# Tuning a minibinder against antitoxin HicB

The target is antitoxin HicB from Anaerobiospirillum thomasii.

Target sequence: MNINDYLIYGFKFEQEDLGFSVLPGEELHYGATQGDSYDEAYDMAQWFVRDVADSRFRDMEFMPKALPLTEGMVAVNIGVDSALKIMLRNVMVETRTKQVKLAKLMNIKPQAVTNILTFDKGTKIETLYHAFAVMGKPLQIGC

Starting minibinder: MRLRFEIEPRAYVRYKGVSFDVEQEGDETEITARLPDGSVDRFTIDSKDPEAIKLAIVAYVQARQ

Computed backbone of the complex, before any changes:
């Protein structure tokens, strides 16, 4: 599992009279979002990815890896923090580790795990590193 | 906004800060709205037509403004 598999997702932006319709790649199934400007549409595409990840995780399903961009797609970078949280969720699915079990493994309260997994809350890299390690799937960081 | 319509098993929509899961159930569509405040609403429409689904989502958001 590589962070680059979850960092950049391809979207089609279709210009409208006002703003853009934003359509996901096949790996994110079907649906849409939109923005009144290019910048808003890009922001909405980032949140579309996070919404899909939330929906998948509620059902203990894997978040799909990003597919190669096809012709005409915009590369939507969701940020390293979001990509790491998706990876963490996928490790939890793979190892069948629910939030209560992760809280026990980390010796923290269940609400703290909820906060770690929440996309709009910052999480320290050391906290994320520890979460992967206690599930037997330590992050390997290179440069 | 264009909703792509092969909803199998579901489609996703993000509109005006609300996250929507859209699922087909026979000739009906179940829509689950998740709002920024954490509240969750579910409703069903008697259509699989993409335009009907789009209008229901827009109407849902407008009613809460």
């Amino acid at each position: 599992m590589n962070i680059n598999d979850y960092l950049i997702y391809g979207f089609k932006f279709e210009q409208e009279d006002l703003g853009f319709s934003v359509l996901p790649g096949e790996e994110l199934h079907y649906g849409a979002t939109q923005g009144d400007s290019y910048d808003e549409a890009y922001d909405m595409a980032q949140w579309f990815v996070r919404d899909v990840a939330d929906s998948r995780f509620r059902d203990m399903e894997f978040m799909p890896k990003a597919l190669p961009l096809t012709e005409g797609m915009v590369a939507v970078n969701i940020g390293v923090d979001s990509a790491l949280k998706i990876m963490l969720r996928n490790v939890m699915v793979e190892t069948r580790t629910k939030q209560v079990k992760l809280a026990k493994l980390m010796n923290i309260k269940p609400q703290a795990v909820t906060n770690i997994l929440t996309f709009d809350k910052g999480t320290k890299i050391e906290t994320l590193y520890h979460a992967f390690a206690v599930m037997g799937k330590p992050l390997q960081i290179g440069c | 906004m264009r909703l792509r319509f092969e909803i199998e098993p579901r489609a996703y929509v993000r509109y005006k800060g609300v996250s929507f899961d859209v699922e087909q159930e026979g000739d009906e569509t179940e829509i689950t709205a998740r709002l920024p405040d954490g509240s969750v609403d579910r409703f069903t429409i008697d259509s699989k037509d993409p335009e009907a689904i789009k209008l229901a989502i827009v109407a849902y958001v407008q009613a809460r403004q």

All structures and outcomes here are computed predictions, not laboratory measurements.

## Trial 1: I53V

Introducing I53V raises the binder's predicted affinity, making this variant the incumbent, or best design so far. Neither side chain at this helix position steadily touches HicB. Elsewhere, binder Arg10 trades a hydrogen bond to target Ser55 for a salt bridge with Glu61, but no direct contact explains the gain.

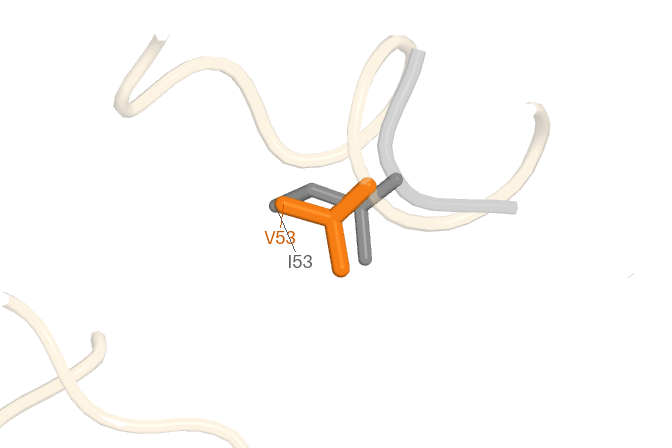
I53V, with the old side chain gray and the new orange; target residues, otherwise blue, are too distant to appear. Here and below, any dashes link polar atoms that lie close in one sampled model; a bond that most other predictions lack is treated as absent in the text.

## Trial 2: R4Y+E6W+A11L

In the R4Y+E6W+A11L variant, predicted recognition of HicB is far poorer than in the incumbent. In the binder's opening loop, Tyr4 reaches target Glu14 and Leu23, while Trp6 stays against Tyr30. On the first strand, Leu11 adds contact with target Gly31. The added contacts do not explain the drop.

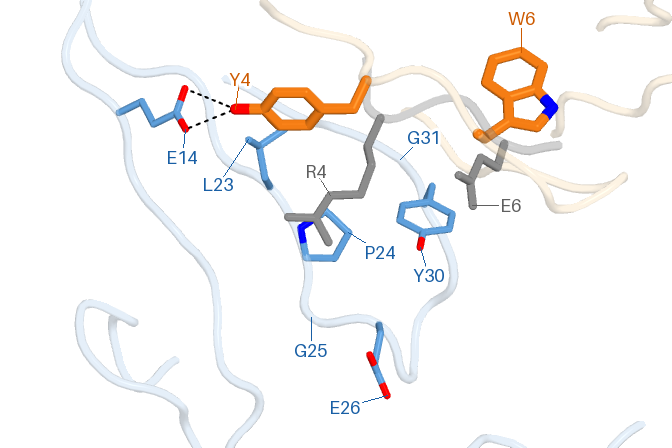
R4Y and E6W near target Glu14, Leu23 and Tyr30.

## Trial 3: R14W

The R14W variant is predicted to bind far less strongly than the incumbent. Tryptophan keeps this first-strand position's backbone hydrogen bonds and adds packing against target Thr33 and Phe48, but forfeits the salt bridge to Asp51. Extra hydrophobic surface apparently cannot replace that charge pair.

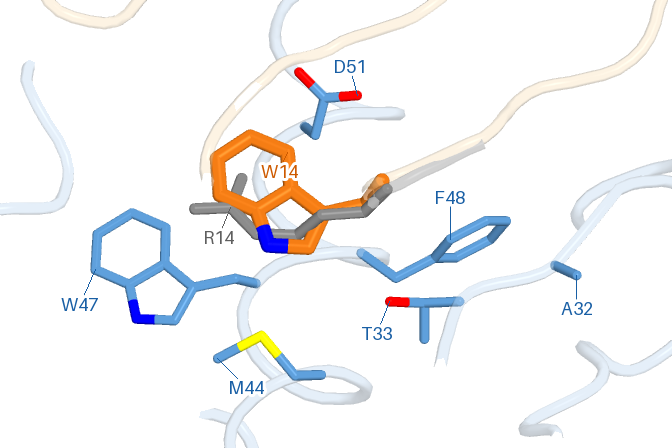
R14W beside target Trp47, Phe48 and Asp51.

## Trial 4: M1G+E8G+D21E

Mutant M1G+E8G+D21E shows enhanced binding in the model and becomes the incumbent. Binder Met1 has no stable partner, whereas Gly1 hydrogen-bonds through its backbone to target Leu18, Gly35 and Asp36, perhaps helped by glycine's flexibility. Binder Gly8 only grazes target Tyr30, and second-strand Glu21 retains aspartate's links to target Ser55 and Arg58. No single substitution can take the credit.

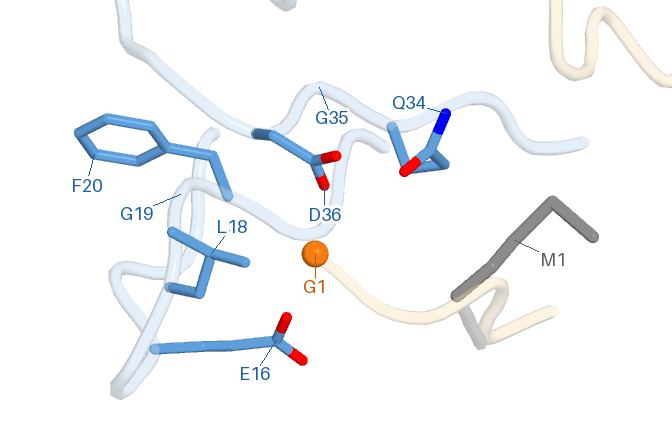
M1G near target Leu18, Gly35 and Asp36, with the old binder overlaid on the new pose.

## Trial 5: F5I+E6K

With F5I+E6K, the binder is expected to bind less tightly. These loop positions keep their respective contacts with target Ala32 and Tyr30, and Lys6 adds a backbone hydrogen bond to target Gly31. Binder Arg14 loses touch with target Phe48, but the cause of the decline is unclear.

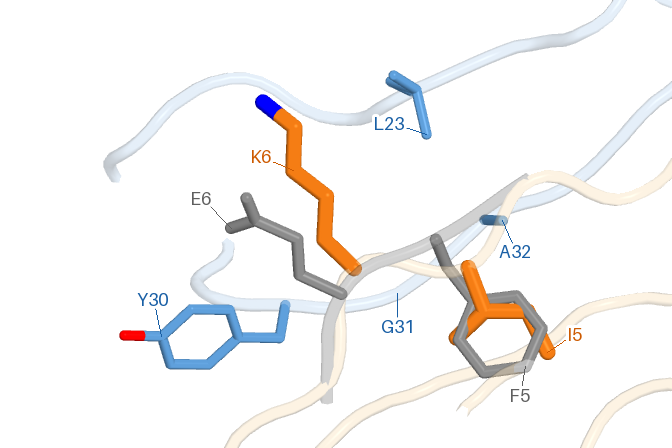
F5I and E6K beside target Tyr30, Gly31 and Ala32.

## Trial 6: R14S

Introducing R14S sharply lowers predicted affinity. Binder Arg14 lies against target Trp47 and Phe48 and pairs with Asp51, a job serine seems too short to do, and lacks the charge for. The variant cannot be placed reliably on HicB, so its contacts are unknown.

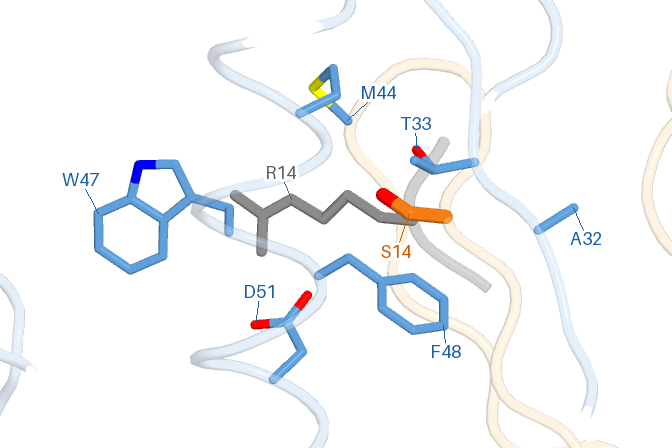
R14S with target Trp47, Phe48 and Asp51.

## Trial 7: I7M+Y12V

In the I7M+Y12V variant, modelled recognition improves, and both substitutions carry forward. Loop position 7 still only brushes target Tyr30. First-strand Val12 preserves tyrosine's backbone pairing with target Tyr30 and Ala32 and its packing against Phe48 and Val52, while touching Asp51 instead of Ser55. Valine's preference for strands may help, though its effect is not isolated.

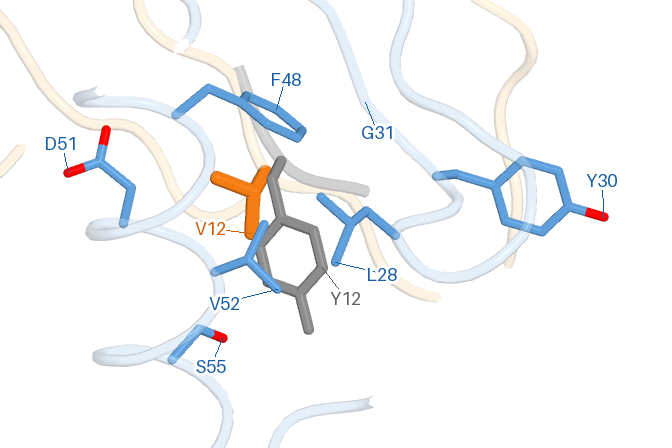
Y12V among target Tyr30, Phe48, Asp51 and Val52.

## Trial 8: G1N+R14I+G17M

The G1N+R14I+G17M variant is computed to bind much less strongly than the incumbent. Binder Asn1 loses glycine's backbone hydrogen bonds, and Ile14 cannot form a salt bridge with target Asp51. Loop residue Met17 gains packing against target Met44, apparently too little to compensate.

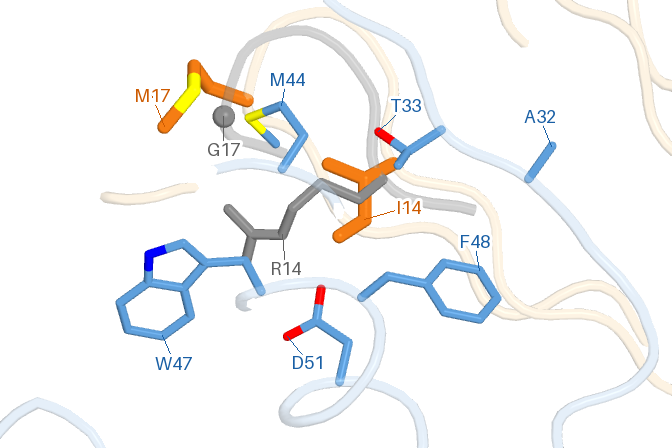
R14I and G17M near target Met44, Trp47 and Asp51.

## Trial 9: G1M+S19A

Mutant G1M+S19A has diminished predicted binding. Binder Met1 rests against target Leu18, Gly19 and Gln34 without glycine's hydrogen bonds. On the second strand, Ala19 lacks the hydroxyl that bonds to target Asp51. Either polar loss could matter.

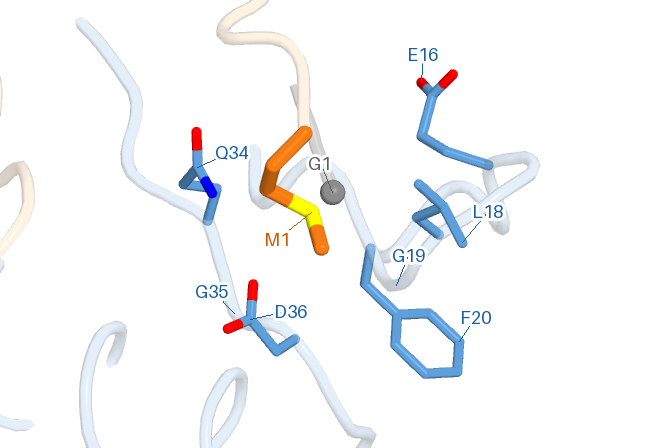
G1M beside target Leu18, Gly19 and Gln34.

## Trial 10: K16R+S19N

With K16R+S19N, binding is expected to be weaker. Loop residue Arg16 keeps lysine's salt bridge to target Asp36, and Asn19 keeps serine's hydrogen bond to target Asp51. These conserved contacts leave the result unexplained.

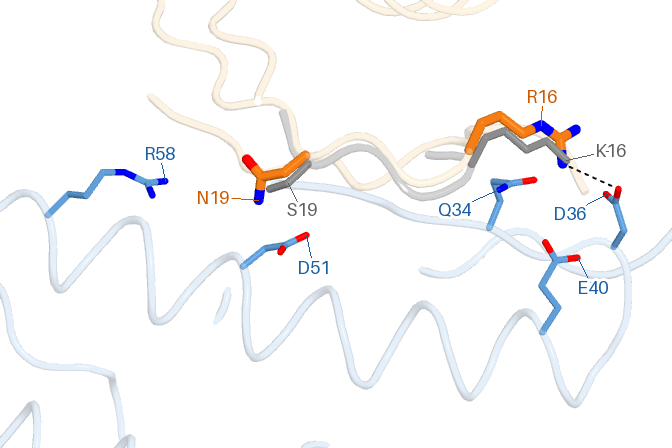
K16R and S19N near target Asp36 and Asp51.

## Trial 11: G8A+V12F

Introducing G8A+V12F greatly lowers computed affinity. Binder Ala8 settles against target Tyr30, while the bulkier Phe12 reaches target His29 and Ser55 and gives up Asp51. Binder Glu21 stops packing against Ser55. Crowding at position 12 or reduced loop freedom at position 8 could be responsible.

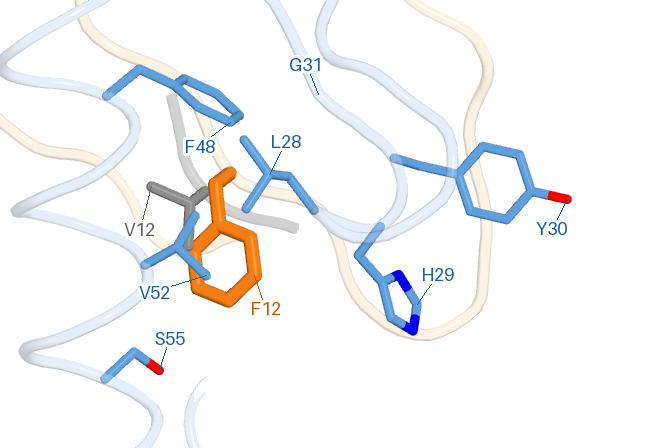
V12F among target His29, Phe48, Val52 and Ser55.

## Trial 12: E6Q+Y15L+E21K

In the E6Q+Y15L+E21K variant, predicted recognition is far poorer. Binder Lys21 loses the salt bridge to target Arg58, a plausible cost of reversing the charge. Gln6 trades target Tyr30 for a backbone bond to Gly31, and first-strand Leu15 still touches target Gln34. The hydrogen bonds of binder Gly1 also disappear, so blame is hard to assign.

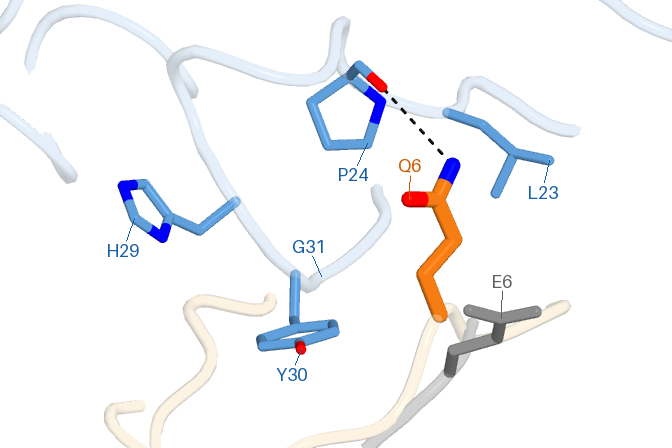
E6Q near target Leu23, Tyr30 and Gly31.

## Trial 13: R14S

Retried on the current incumbent, R14S is predicted to bind less strongly. This time serine can be placed: it keeps the backbone bonds to target Ala32 and Thr33, touches Phe48 and hydrogen-bonds to Asp51. That seems a poor substitute for arginine's salt bridge and its contact with target Trp47.

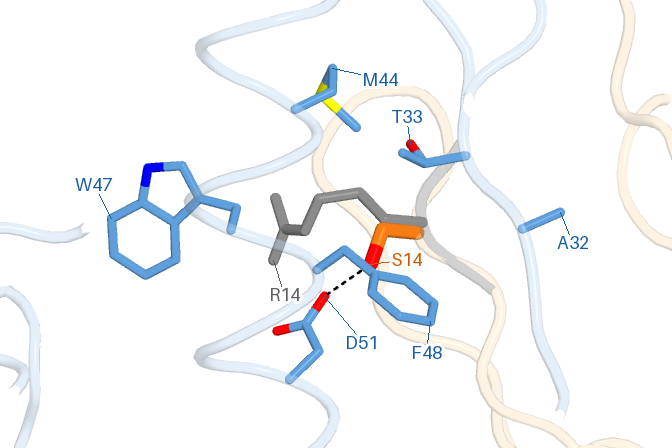
R14S beside target Ala32, Thr33, Phe48 and Asp51.

## Trial 14: R14K+Y15Q+E21N

Mutant R14K+Y15Q+E21N shows greatly diminished binding in the model. Binder Lys14 preserves the salt bridge to target Asp51, and Gln15 stays against target Gln34. However, neutral Asn21 offers target Arg58 only a hydrogen bond, and the binder's N-terminus loses backbone bonds. Keeping a positive charge at position 14 does not protect this combination.

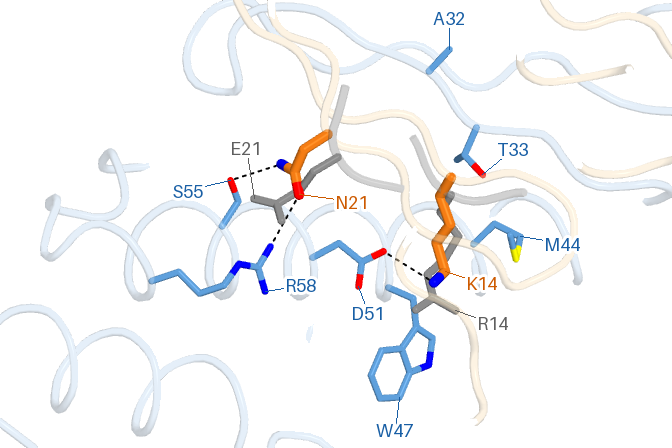
R14K and E21N near target Asp51, Ser55 and Arg58.

## Trial 15: F5I+T29V

With F5I+T29V, the binder is expected to bind more tightly, and this becomes the incumbent. Ile5 covers target Gly31 and Ala32 as phenylalanine does, while third-strand position 29 has no steady contact either way. Binder Glu6 shifts from target Tyr30 to Leu23 and gains a backbone bond with Gly31. Since F5I also appears in the weaker variant of trial 5, its companion substitution or the background probably matters.

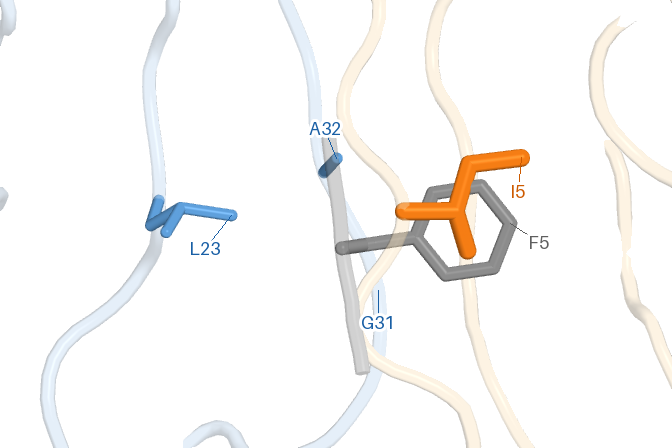
F5I beside target Leu23, Gly31 and Ala32.

## Trial 16: G1K+I5A

Introducing G1K+I5A steeply lowers predicted affinity. Binder Lys1 loses glycine's hydrogen bonds, little Ala5 scarcely reaches target Ala32, and binder Arg2 and Leu3 shed contacts too. The opening loop appears to loosen its grip.

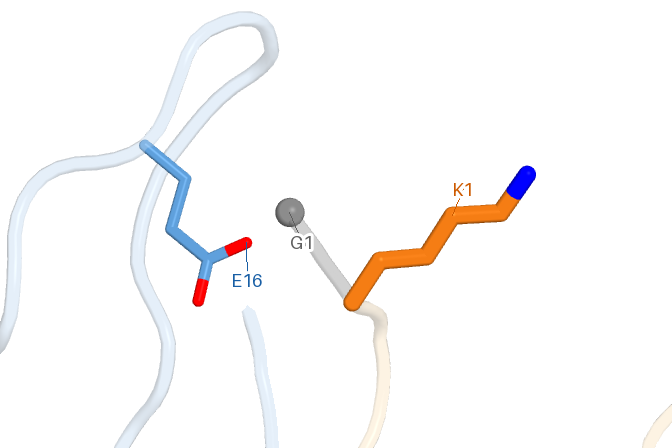
G1K near target Glu16, with the old binder overlaid on the new pose.

## Trial 17: Y15E+S19D

In the Y15E+S19D variant, computed recognition is far poorer, and no dependable bound arrangement emerges. In the incumbent, Tyr15 leans on target Gln34 and Ser19 hydrogen-bonds to target Asp51. An aspartate facing Asp51 could be repelled, although that remains an inference.

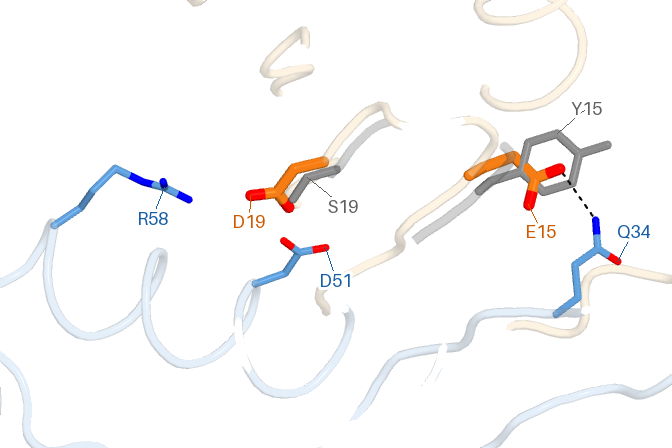
Y15E and S19D with target Gln34, Asp51 and Arg58.

## Trial 18: E6N+V12A

The E6N+V12A variant is predicted to bind about as strongly as the incumbent, which stays. Binder Asn6 loses contact with target Leu23, and Ala12 keeps target Phe48 but loses Asp51 and Val52. Both retain their backbone hydrogen bonds, which may matter more here than side-chain packing.

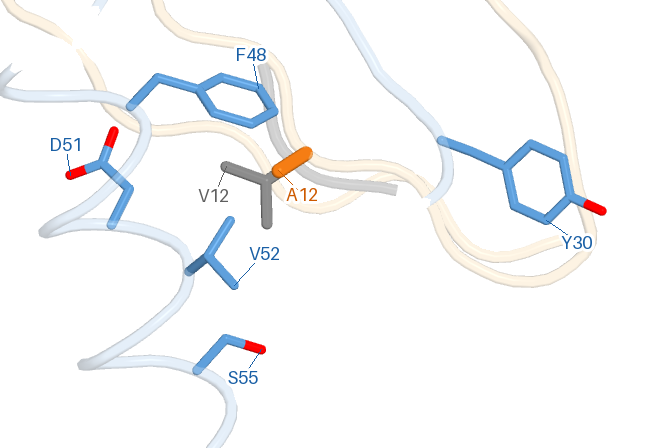
V12A among target Phe48, Asp51 and Val52.

## Trial 19: G8A

Mutant G8A has sharply diminished predicted binding. Alanine presses against target Tyr30, which glycine only skims, while binder Ile5 loses target Gly31 and Ala32 and binder Glu6 loses target Leu23. Glycine probably permits a loop shape that seats these neighbors. G8A alone might therefore account for trial 11.

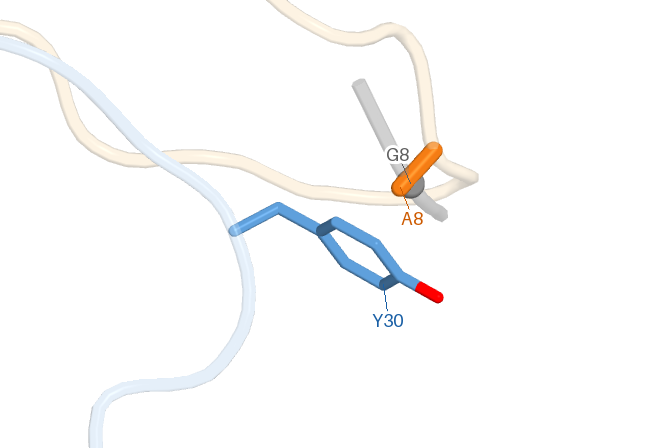
G8A beside target Tyr30.

## What HicB wants from a binder

The best design comes from trial 15, carries M1G+F5I+I7M+E8G+Y12V+D21E+T29V+I53V, and is predicted to bind far better than the start, with a confidently modelled interface.

Final sequence: GRLRIEMGPRAVVRYKGVSFEVEQEGDEVEITARLPDGSVDRFTIDSKDPEAVKLAIVAYVQARQ

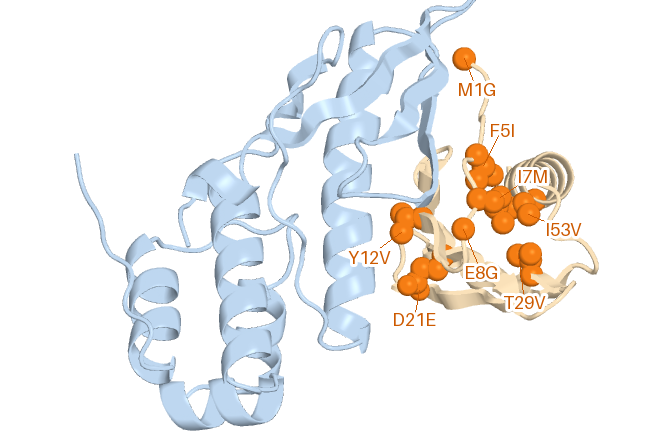
The final complex, with HicB pale blue, the binder pale orange and substituted side chains as orange spheres.

The predictions favor backbone pairing with target Tyr30 through Thr33, supplied by binder positions 6, 12 and 14. The clearest side-chain preferences, each tested alone, are Arg14, which packs against target Trp47 and pairs with Asp51, and Gly8 in the loop.

Combined substitutions give softer evidence for glycine at binder position 1, a sizeable hydrophobic residue at 5 and a compact one at 12. They also favor Ser19 facing target Asp51 and Glu21 facing target Arg58. Binder Arg10 adds salt bridges to target Asp59 and Glu61, as does binder Lys16 to target Asp36.

The predictions argue against replacing Arg14, Gly8 or Gly1 and, more tentatively, against an acid at 19 or losing the negative charge at 21. Extra packing tends to fare poorly when it costs a salt bridge or unsettles the opening loop.